# Redesigning a minibinder for a Kiloniella response regulator

The target was a response regulator from Kiloniella, or possibly one domain of it: MADILLAEDDDNLRYYLCRALERAGHNVISASNGQEAEETLSFHRFDLVLTDVVMPEKGGLELARIARYHQPEIKIMFITGFSGILMEEKDPSFKSDIVLSKPFHLRDLIDEVNKVVL

The starting design was a 92-residue minibinder: MEEIFRALYSLINIVEEALAETEDDDEERAALWKWLLKELRELIEILEEIEKKAGGEEKEKIVKLISKQTEKLKKVIKDQIKEVEEEKKKKQ

Co-folded model of the target and the binder:
């Protein structure tokens, strides 16, 4: 069981992932944009930040830097869609972190989360 | 590019039918289908924009990436449809 911050701006994907992570036994606080996620980090401690790369307000890379400033040992996992794949081609900073590309099977996401937090 | 468009529209039809068949109280399944439709439509928009551009290595690279993404979506959609069919069998 881990405390997870889920940052995803798509309402449908955010709902789907939140439900799946809860069924897997994790505690989830979700945020719909980078600013909301940053505010949540100031009030709560997390084991993992699971974040979309491309989001309104603050992107996932900036959110990861903020999270590590508050919790240096925090785990970061990125999820990226086609837009993020195009950005990955131009920004090598993604290479050092765990990245899961959309679309993904829910089972693969849960397995990767468990590997990181357990 | 015509093959990719055809595949994307075919997948959209499949997912729209799956969404229409989803029970009203199965909000999680409905959210999955709605998300997949958004992904498919975004690829169509990008492909339409790229179709307007002059050919070159950049365009060919992007078209290949779109083709790969389309195949990933196809596999996820097919697997999810199999799960729905298996769930129906368990209710019998």
């Amino acid at each position: 069981m881990a405390d997870i911050l889920l940052a995803e701006d798509d309402d449908n994907l955010r709902y789907y992932l939140c439900r799946a992570l809860e069924r897997a036994g994790h505690n989830v606080i979700s945020a719909s944009n980078g600013q909301e996620a940053e505010e949540t980090l100031s009030f709560h401690r997390f084991d993992l930040v699971l974040t979309d790369v491309v989001m309104p307000e603050k992107g996932g890379l900036e959110l990861a830097r903020i999270a590590r400033y508050h919790q240096p040992e925090i785990k970061i996992m990125f999820i990226t869609g086609f837009s993020g794949i195009l950005m990955e081609e131009k920004d090598p900073s993604f290479k050092s972190d765990i990245v899961l590309s959309k679309p993904f099977h829910l089972r693969d996401l849960i397995d990767e989360v468990n590997k990181v937090v357990l | 590019m015509e093959e990719i468009f055809r595949a994307l529209y075919s997948l959209i039809n499949i997912v729209e039918e799956a969404l229409a068949e989803t029970e009203d109280d199965d909000e999680e399944r409905a959210a999955l289908w709605k998300w997949l439709l958004k992904e498919l439509r975004e690829l169509i928009e990008i492909l339409e924009e790229i179709e307007k551009k002059a050919g070159g290595e950049e365009k060919e690279k992007i078209v290949k990436l779109i083709s790969k993404q389309t195949e990933k979506l196809k596999k996820v959609i097919k697997d999810q449809i199999k799960e729905v069919e298996e769930e129906k069998k368990k209710k019998q």

The site combined helical target residues, including N12, L13, Y15, Y16, R19, R23 and F82, with loop residues D10 and S101 through H105. The binder met it with helices 2 and 3. Every structure and outcome here was computed, and none was measured in a lab.

A script chose the replacements, all in the binder. Each variant was built from and compared with the best design so far, called the parent sequence.

## 1. K34→N, Q69→W, D79→Y

Binder K34 rested against target N12, Q69 touched target F82 and hydrogen-bonded to the K102 backbone, and D79 hydrogen-bonded to target H105.

In predicted binding, the parent sequence held a large advantage. The variant could not be placed reliably. Disrupted hydrogen bonds or crowding by the new rings might explain this.

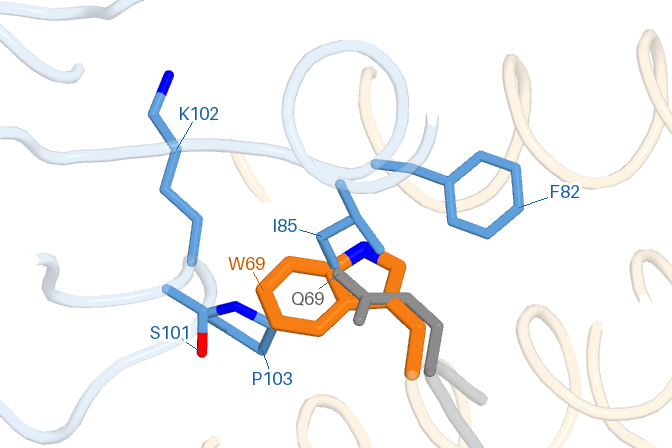
Q69→W near target F82 and K102, with the variant laid onto the earlier design's pose (old side chain gray, new orange, target residues blue). Dashes in these pictures mark polar contacts in a single prediction; the text counts only contacts that most of the models share.

## 2. L32→V, K38→I, L65→R

Binder L32 and L65 lay against target Y16 and F82, respectively, while K38 formed a salt bridge with target D10.

The modelled grip loosened sharply, leaving no dependable pose. Isoleucine cannot form a salt bridge and arginine brings charge to a nonpolar contact, so several causes were plausible.

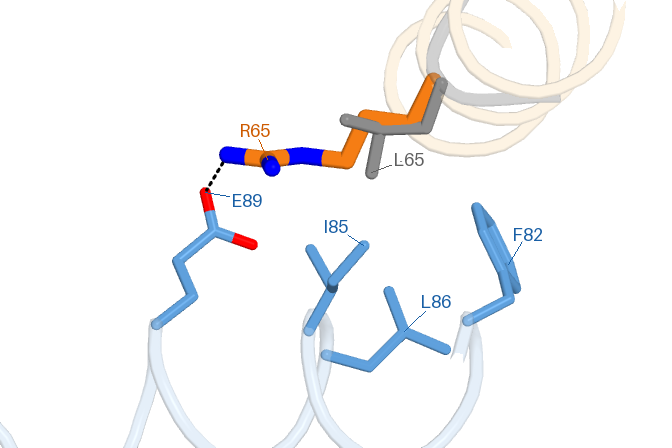
L65→R near target F82, I85, L86 and E89.

## 3. K88→R

Binder K88, on helix 3, had no lasting contact with the target.

Predicted affinity came out about level, and the parent sequence stayed. Arginine made no steady contact either, as might be expected for a like-charged swap away from the site.

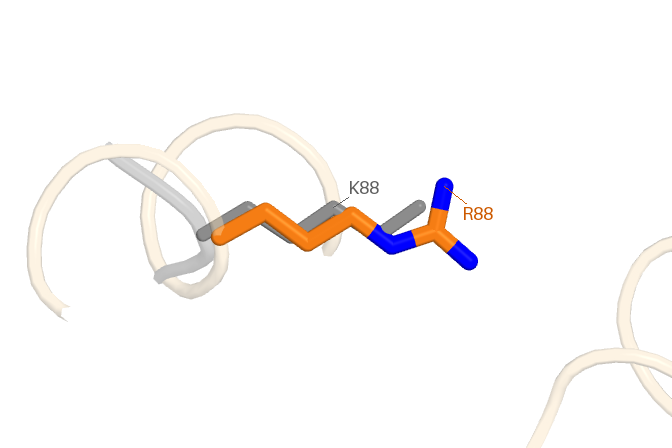
K88→R, with no target residue close enough to draw.

## 4. L43→D, L65→V, D79→Y

Binder L43 and L65 both touched target F82, and D79 hydrogen-bonded to target H105.

With these replacements, recognition was predicted to deteriorate badly, and the binder's position became uncertain. Aspartate is a poor partner for a phenyl ring and was one suspect, though it was not tested alone.

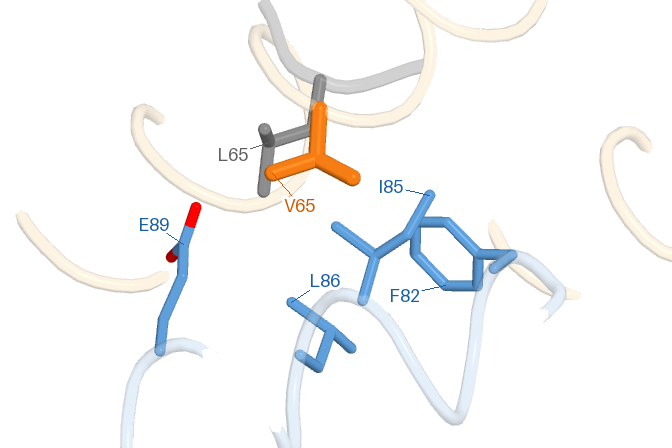
L65→V near target F82, I85, L86 and E89.

## 5. E28→Q, W35→E, K72→R

Binder E28 touched target Y16 and paired with R23. W35 lay against target L13, K102 and P103, while K72 touched target P103 and hydrogen-bonded to S101.

The computed comparison strongly favored the parent sequence, and no trustworthy pose emerged. Losing both a salt bridge and a broad aromatic surface may have been too much.

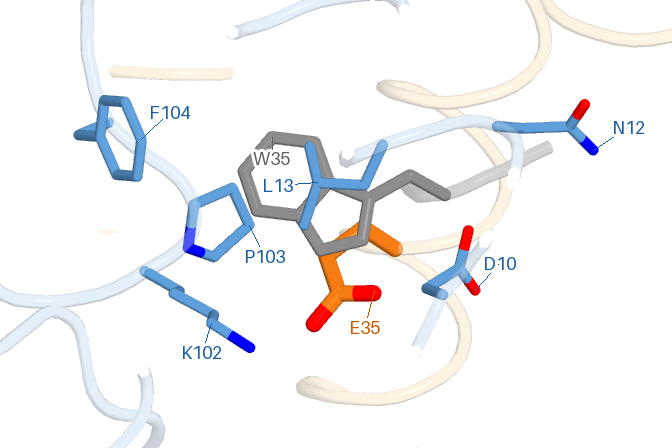
W35→E near target D10, L13, K102 and P103.

## 6. E39→N

Binder E39, on helix 2, only grazed target K102.

The predicted grip loosened, and the variant could not be positioned with confidence. So faint a contact did not explain the result, although asparagine's poor fit to helices may have contributed.

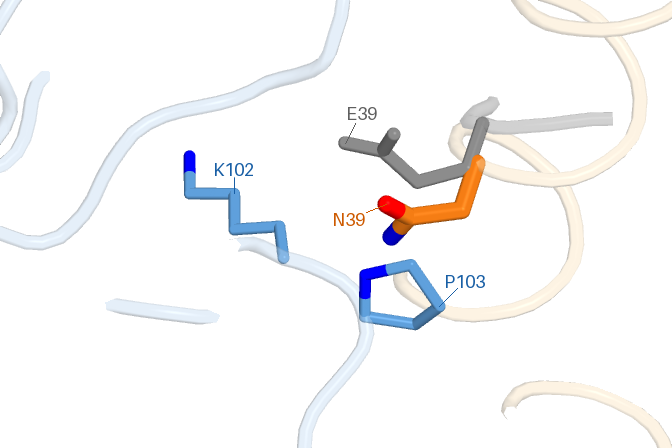
E39→N near target K102 and P103.

## 7. L32→F, L43→G, Q69→L

Binder L32 touched target Y16. L43 and Q69 met target F82, with Q69 also hydrogen-bonding to the target's K102 backbone.

Predicted affinity fell steeply, with no reliable pose. Glycine offers no side chain and leucine's cannot hydrogen-bond, so either could have mattered, as could the added bulk at 32.

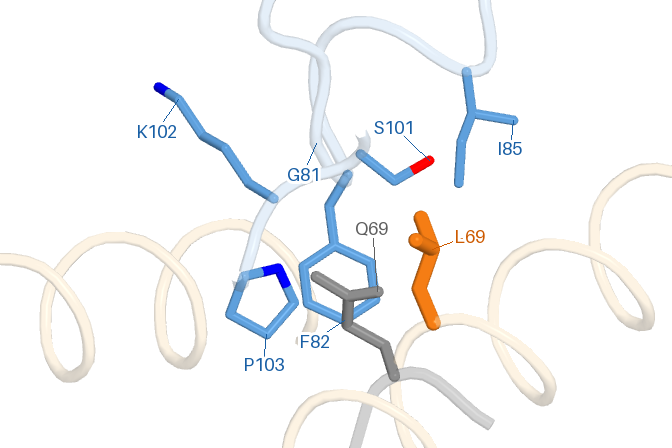
Q69→L near target F82, S101 and K102.

## 8. A31→E, I66→Y, L73→I

Binder A31, I66 and L73 sat against target N12, F82 and P103, respectively.

Recognition was expected to become much poorer, and the variant's placement was unresolved. The larger residues at 31 and 66 may have crowded the interface.

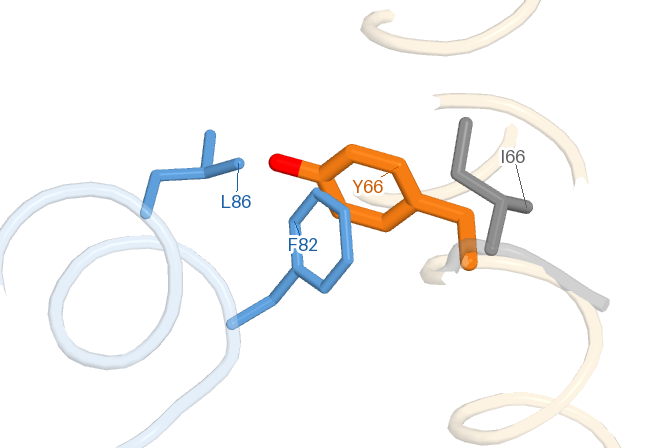
I66→Y near target F82 and L86, with the variant laid onto the earlier design's pose.

## 9. E28→D, L73→Y, K75→S

Binder E28 touched target Y16 and formed a salt bridge with R23. L73 met target P103, and K75 only brushed target H105.

The advantage in predicted binding went to the variant, which became the parent sequence. D28 gave up target Y16 but formed salt bridges with both R19 and R23. Y73 kept target P103, S75 hydrogen-bonded to target H105, and binder W35 now also reached target D10. The shorter acid seemed well placed between the arginines, but the credit could not be divided.

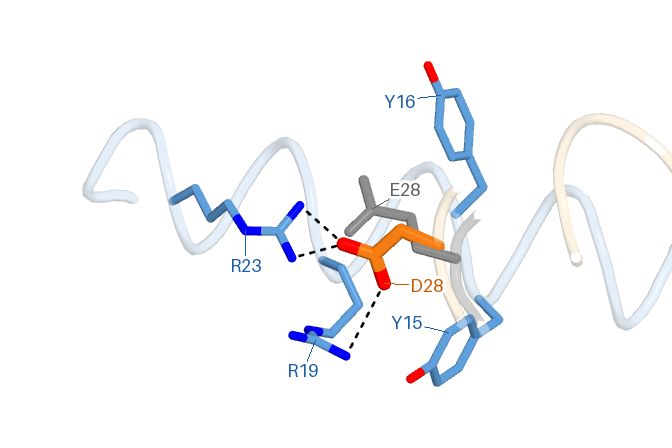
E28→D near target Y15, Y16, R19 and R23.

## 10. K34→S, Q80→F, E83→N

Binder K34 leaned on target N12, Q80 skimmed target Y16, and E83 had no steady partner.

The modelled grip weakened. S34 hardly reached target N12, F80 only grazed target Y16 and F104, and N83 remained unengaged. These small shifts offered no clear cause.

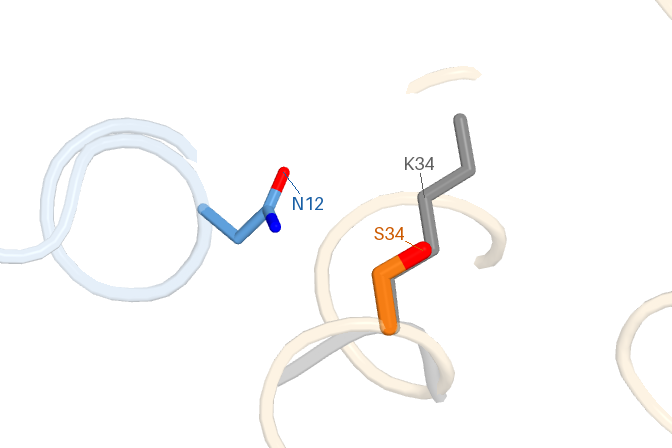
K34→S near target N12.

## 11. E27→D, K34→N, L65→V

Binder E27 touched and hydrogen-bonded to target Y15, K34 met target N12, and L65 met target F82.

Predicted affinity was roughly unchanged, so the parent sequence stayed. D27 kept its contact without the hydrogen bond, and N34 only brushed target N12. V65 touched target F82 and L86, while binder Q69 lost F82. This tolerance suggested that N34 and V65 were not the main problems in variants 1 and 4, although the parent sequence differed.

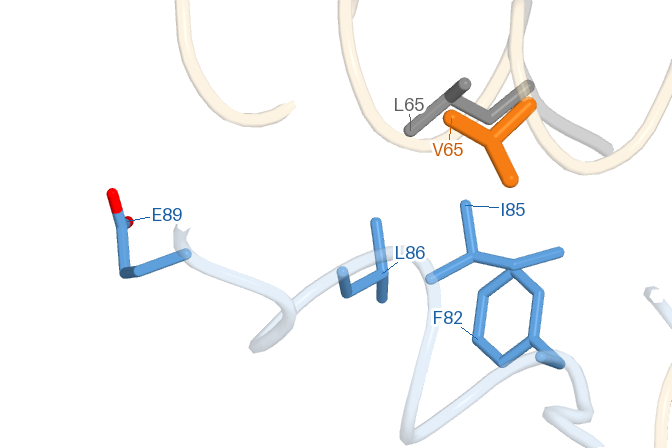
L65→V near target F82, I85, L86 and E89.

## 12. K34→T, L43→Y, V76→A

Binder K34 touched target N12, L43 touched target F82, and V76 lay against target P103 and H105.

Recognition was predicted to deteriorate greatly. T34 and Y43 kept their partners, and binder K72 gained a hydrogen bond to the target's S101 backbone, but A76 lost target H105. Thinner coverage of that loop, or an awkward fit at 43, may have been responsible.

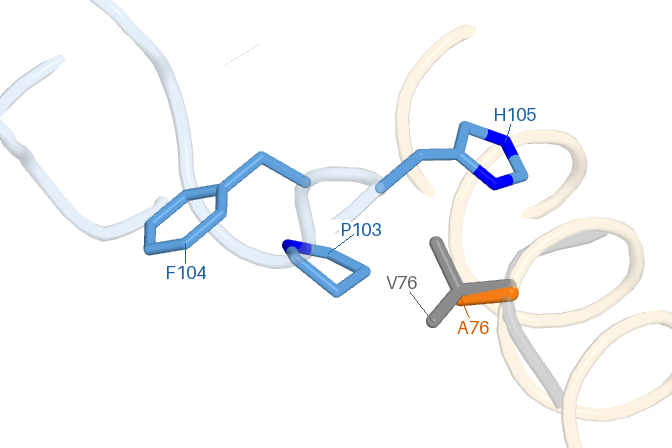
V76→A near target P103, F104 and H105.

## 13. E39→S, I66→V, V76→L

Binder E39 had no steady contact, I66 touched target F82, and V76 met target P103 and H105.

Computed binding favored the variant, and all three replacements were carried forward. S39 stayed unengaged, V66 kept target F82, and L76 touched only target H105, to which binder S75 lost its hydrogen bond. The contacts did not explain the gain, though leucine suits a helix better than valine does.

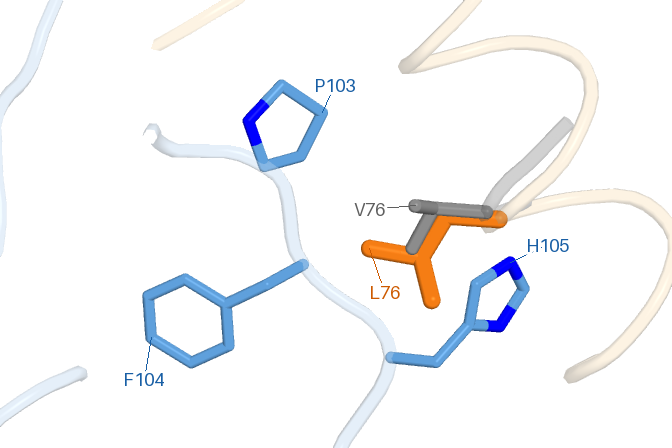
V76→L near target P103, F104 and H105.

## 14. L32→I, K34→A, L43→K

Binder L32, K34 and L43 rested against target Y16, N12 and F82, respectively.

The predicted grip slackened greatly. I32 and K43 kept their partners, while A34 scarcely reached its own. Hydrogen bonds from binder S75 to target H105 and binder Q80 to target Y16 appeared but did not compensate. Placing a charge beside target F82 was one plausible cost.

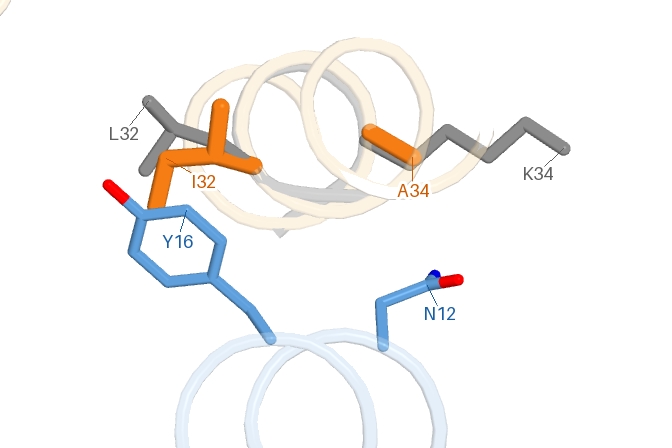
L32→I and K34→A near target Y16 and N12.

## 15. E27→D

Binder E27 lay against target Y15 and hydrogen-bonded to it.

Predicted affinity was near parity, and the replacement was not kept. The shorter D27 still touched the tyrosine but lost the hydrogen bond, which therefore seemed dispensable.

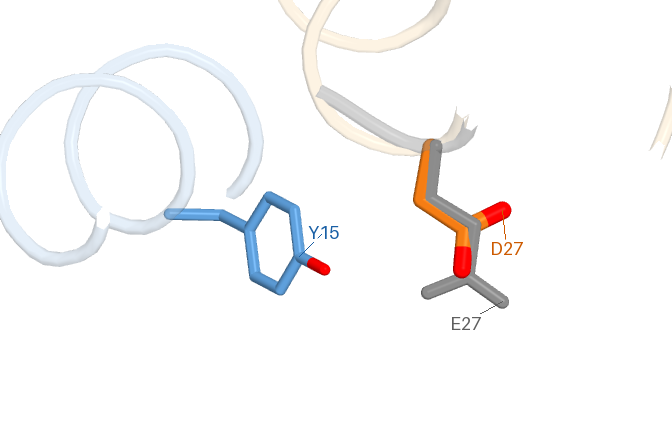
E27→D near target Y15.

## 16. W35→F

Binder W35 spanned target D10, L13, K102 and P103.

With this replacement, recognition was expected to continue much as before, so the parent sequence stayed. F35 lost target P103 but held the rest, and binder Q69 picked up target I85. A smaller aromatic ring apparently filled this space well enough.

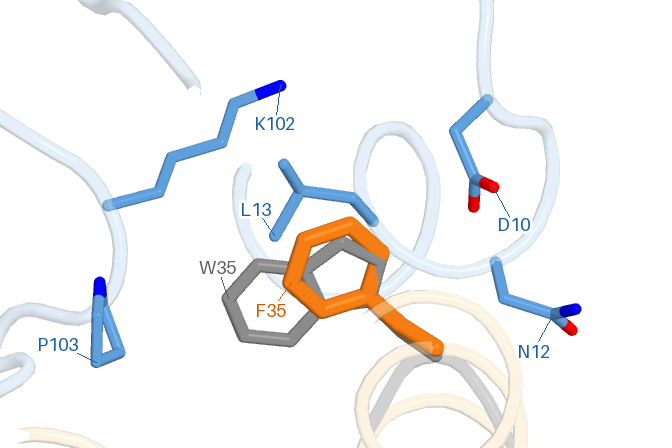
W35→F near target D10, L13, K102 and P103.

## 17. W35→I, I46→V, L65→R

Binder W35 covered target D10, L13, K102 and P103, while I46 and L65 touched target F82.

The parent sequence came out far ahead in predicted binding, and the variant had no dependable pose. The missing ring at 35 echoed variant 5, and the arginine at 65 echoed variant 2. Either could have contributed, along with the shorter residue at 46.

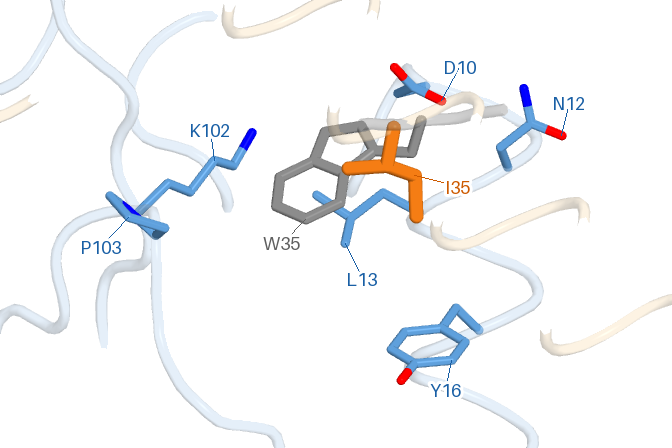
W35→I near target D10, L13, K102 and P103.

## 18. L76→Y

Binder L76, on helix 3, touched only target H105.

The modelled grip tightened markedly, and the replacement was kept. Y76 lay against target P103, F104 and H105 and hydrogen-bonded to the F104 backbone. Tyrosine probably suited this loop by offering both a broad ring for its cyclic side chains and a hydroxyl for its backbone. Here the gain belonged to a single replacement.

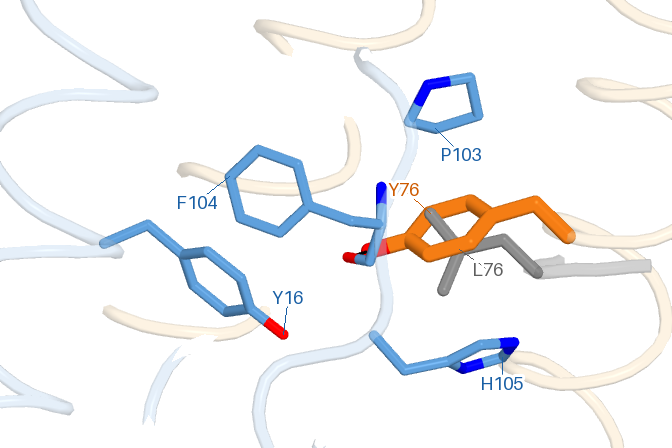
L76→Y near target Y16, P103, F104 and H105.

## The final design

Variant 18 was the best overall: MEEIFRALYSLINIVEEALAETEDDDEDRAALWKWLLKSLRELIEILEEIEKKAGGEEKEKIVKLVSKQTEKYKSYIKDQIKEVEEEKKKKQ

It carried E28→D, E39→S, I66→V, L73→Y, K75→S and V76→Y, the last by way of leucine. Its interface was modelled with confidence, and its predicted binding far exceeded that of the starting design.

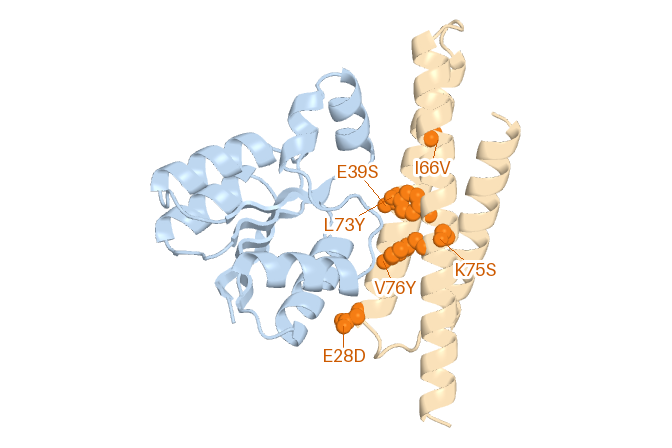
The final complex, with the target pale blue, the binder pale orange and side chains that differ from the start as orange spheres.

## What this target wants

The predictions most clearly favored tyrosine at binder position 76, covering target P103 to H105 and bonding to the loop's backbone. They also favored an aromatic ring at binder 35, near target L13 and K102, where tryptophan and phenylalanine performed alike.

Around target F82, the favored designs kept aliphatic side chains at binder 43, 46, 65 and 66, and they kept leucine at 32 against target Y16. Their polar contacts paired binder D28 with target R19 and R23, K38 with D10, Q69 with the K102 backbone, K72 with S101, and D79 with H105. Binder Y73 lay against target P103. None of these was tested alone. Binder 27 accepted either acid.

The predictions argued against charge beside target F82, replacing binder L32 or L43, removing the ring at 35, and shrinking 76 to alanine. These warnings remain inferences from combined replacements, whereas asparagine at binder 39 lowered predicted binding on its own.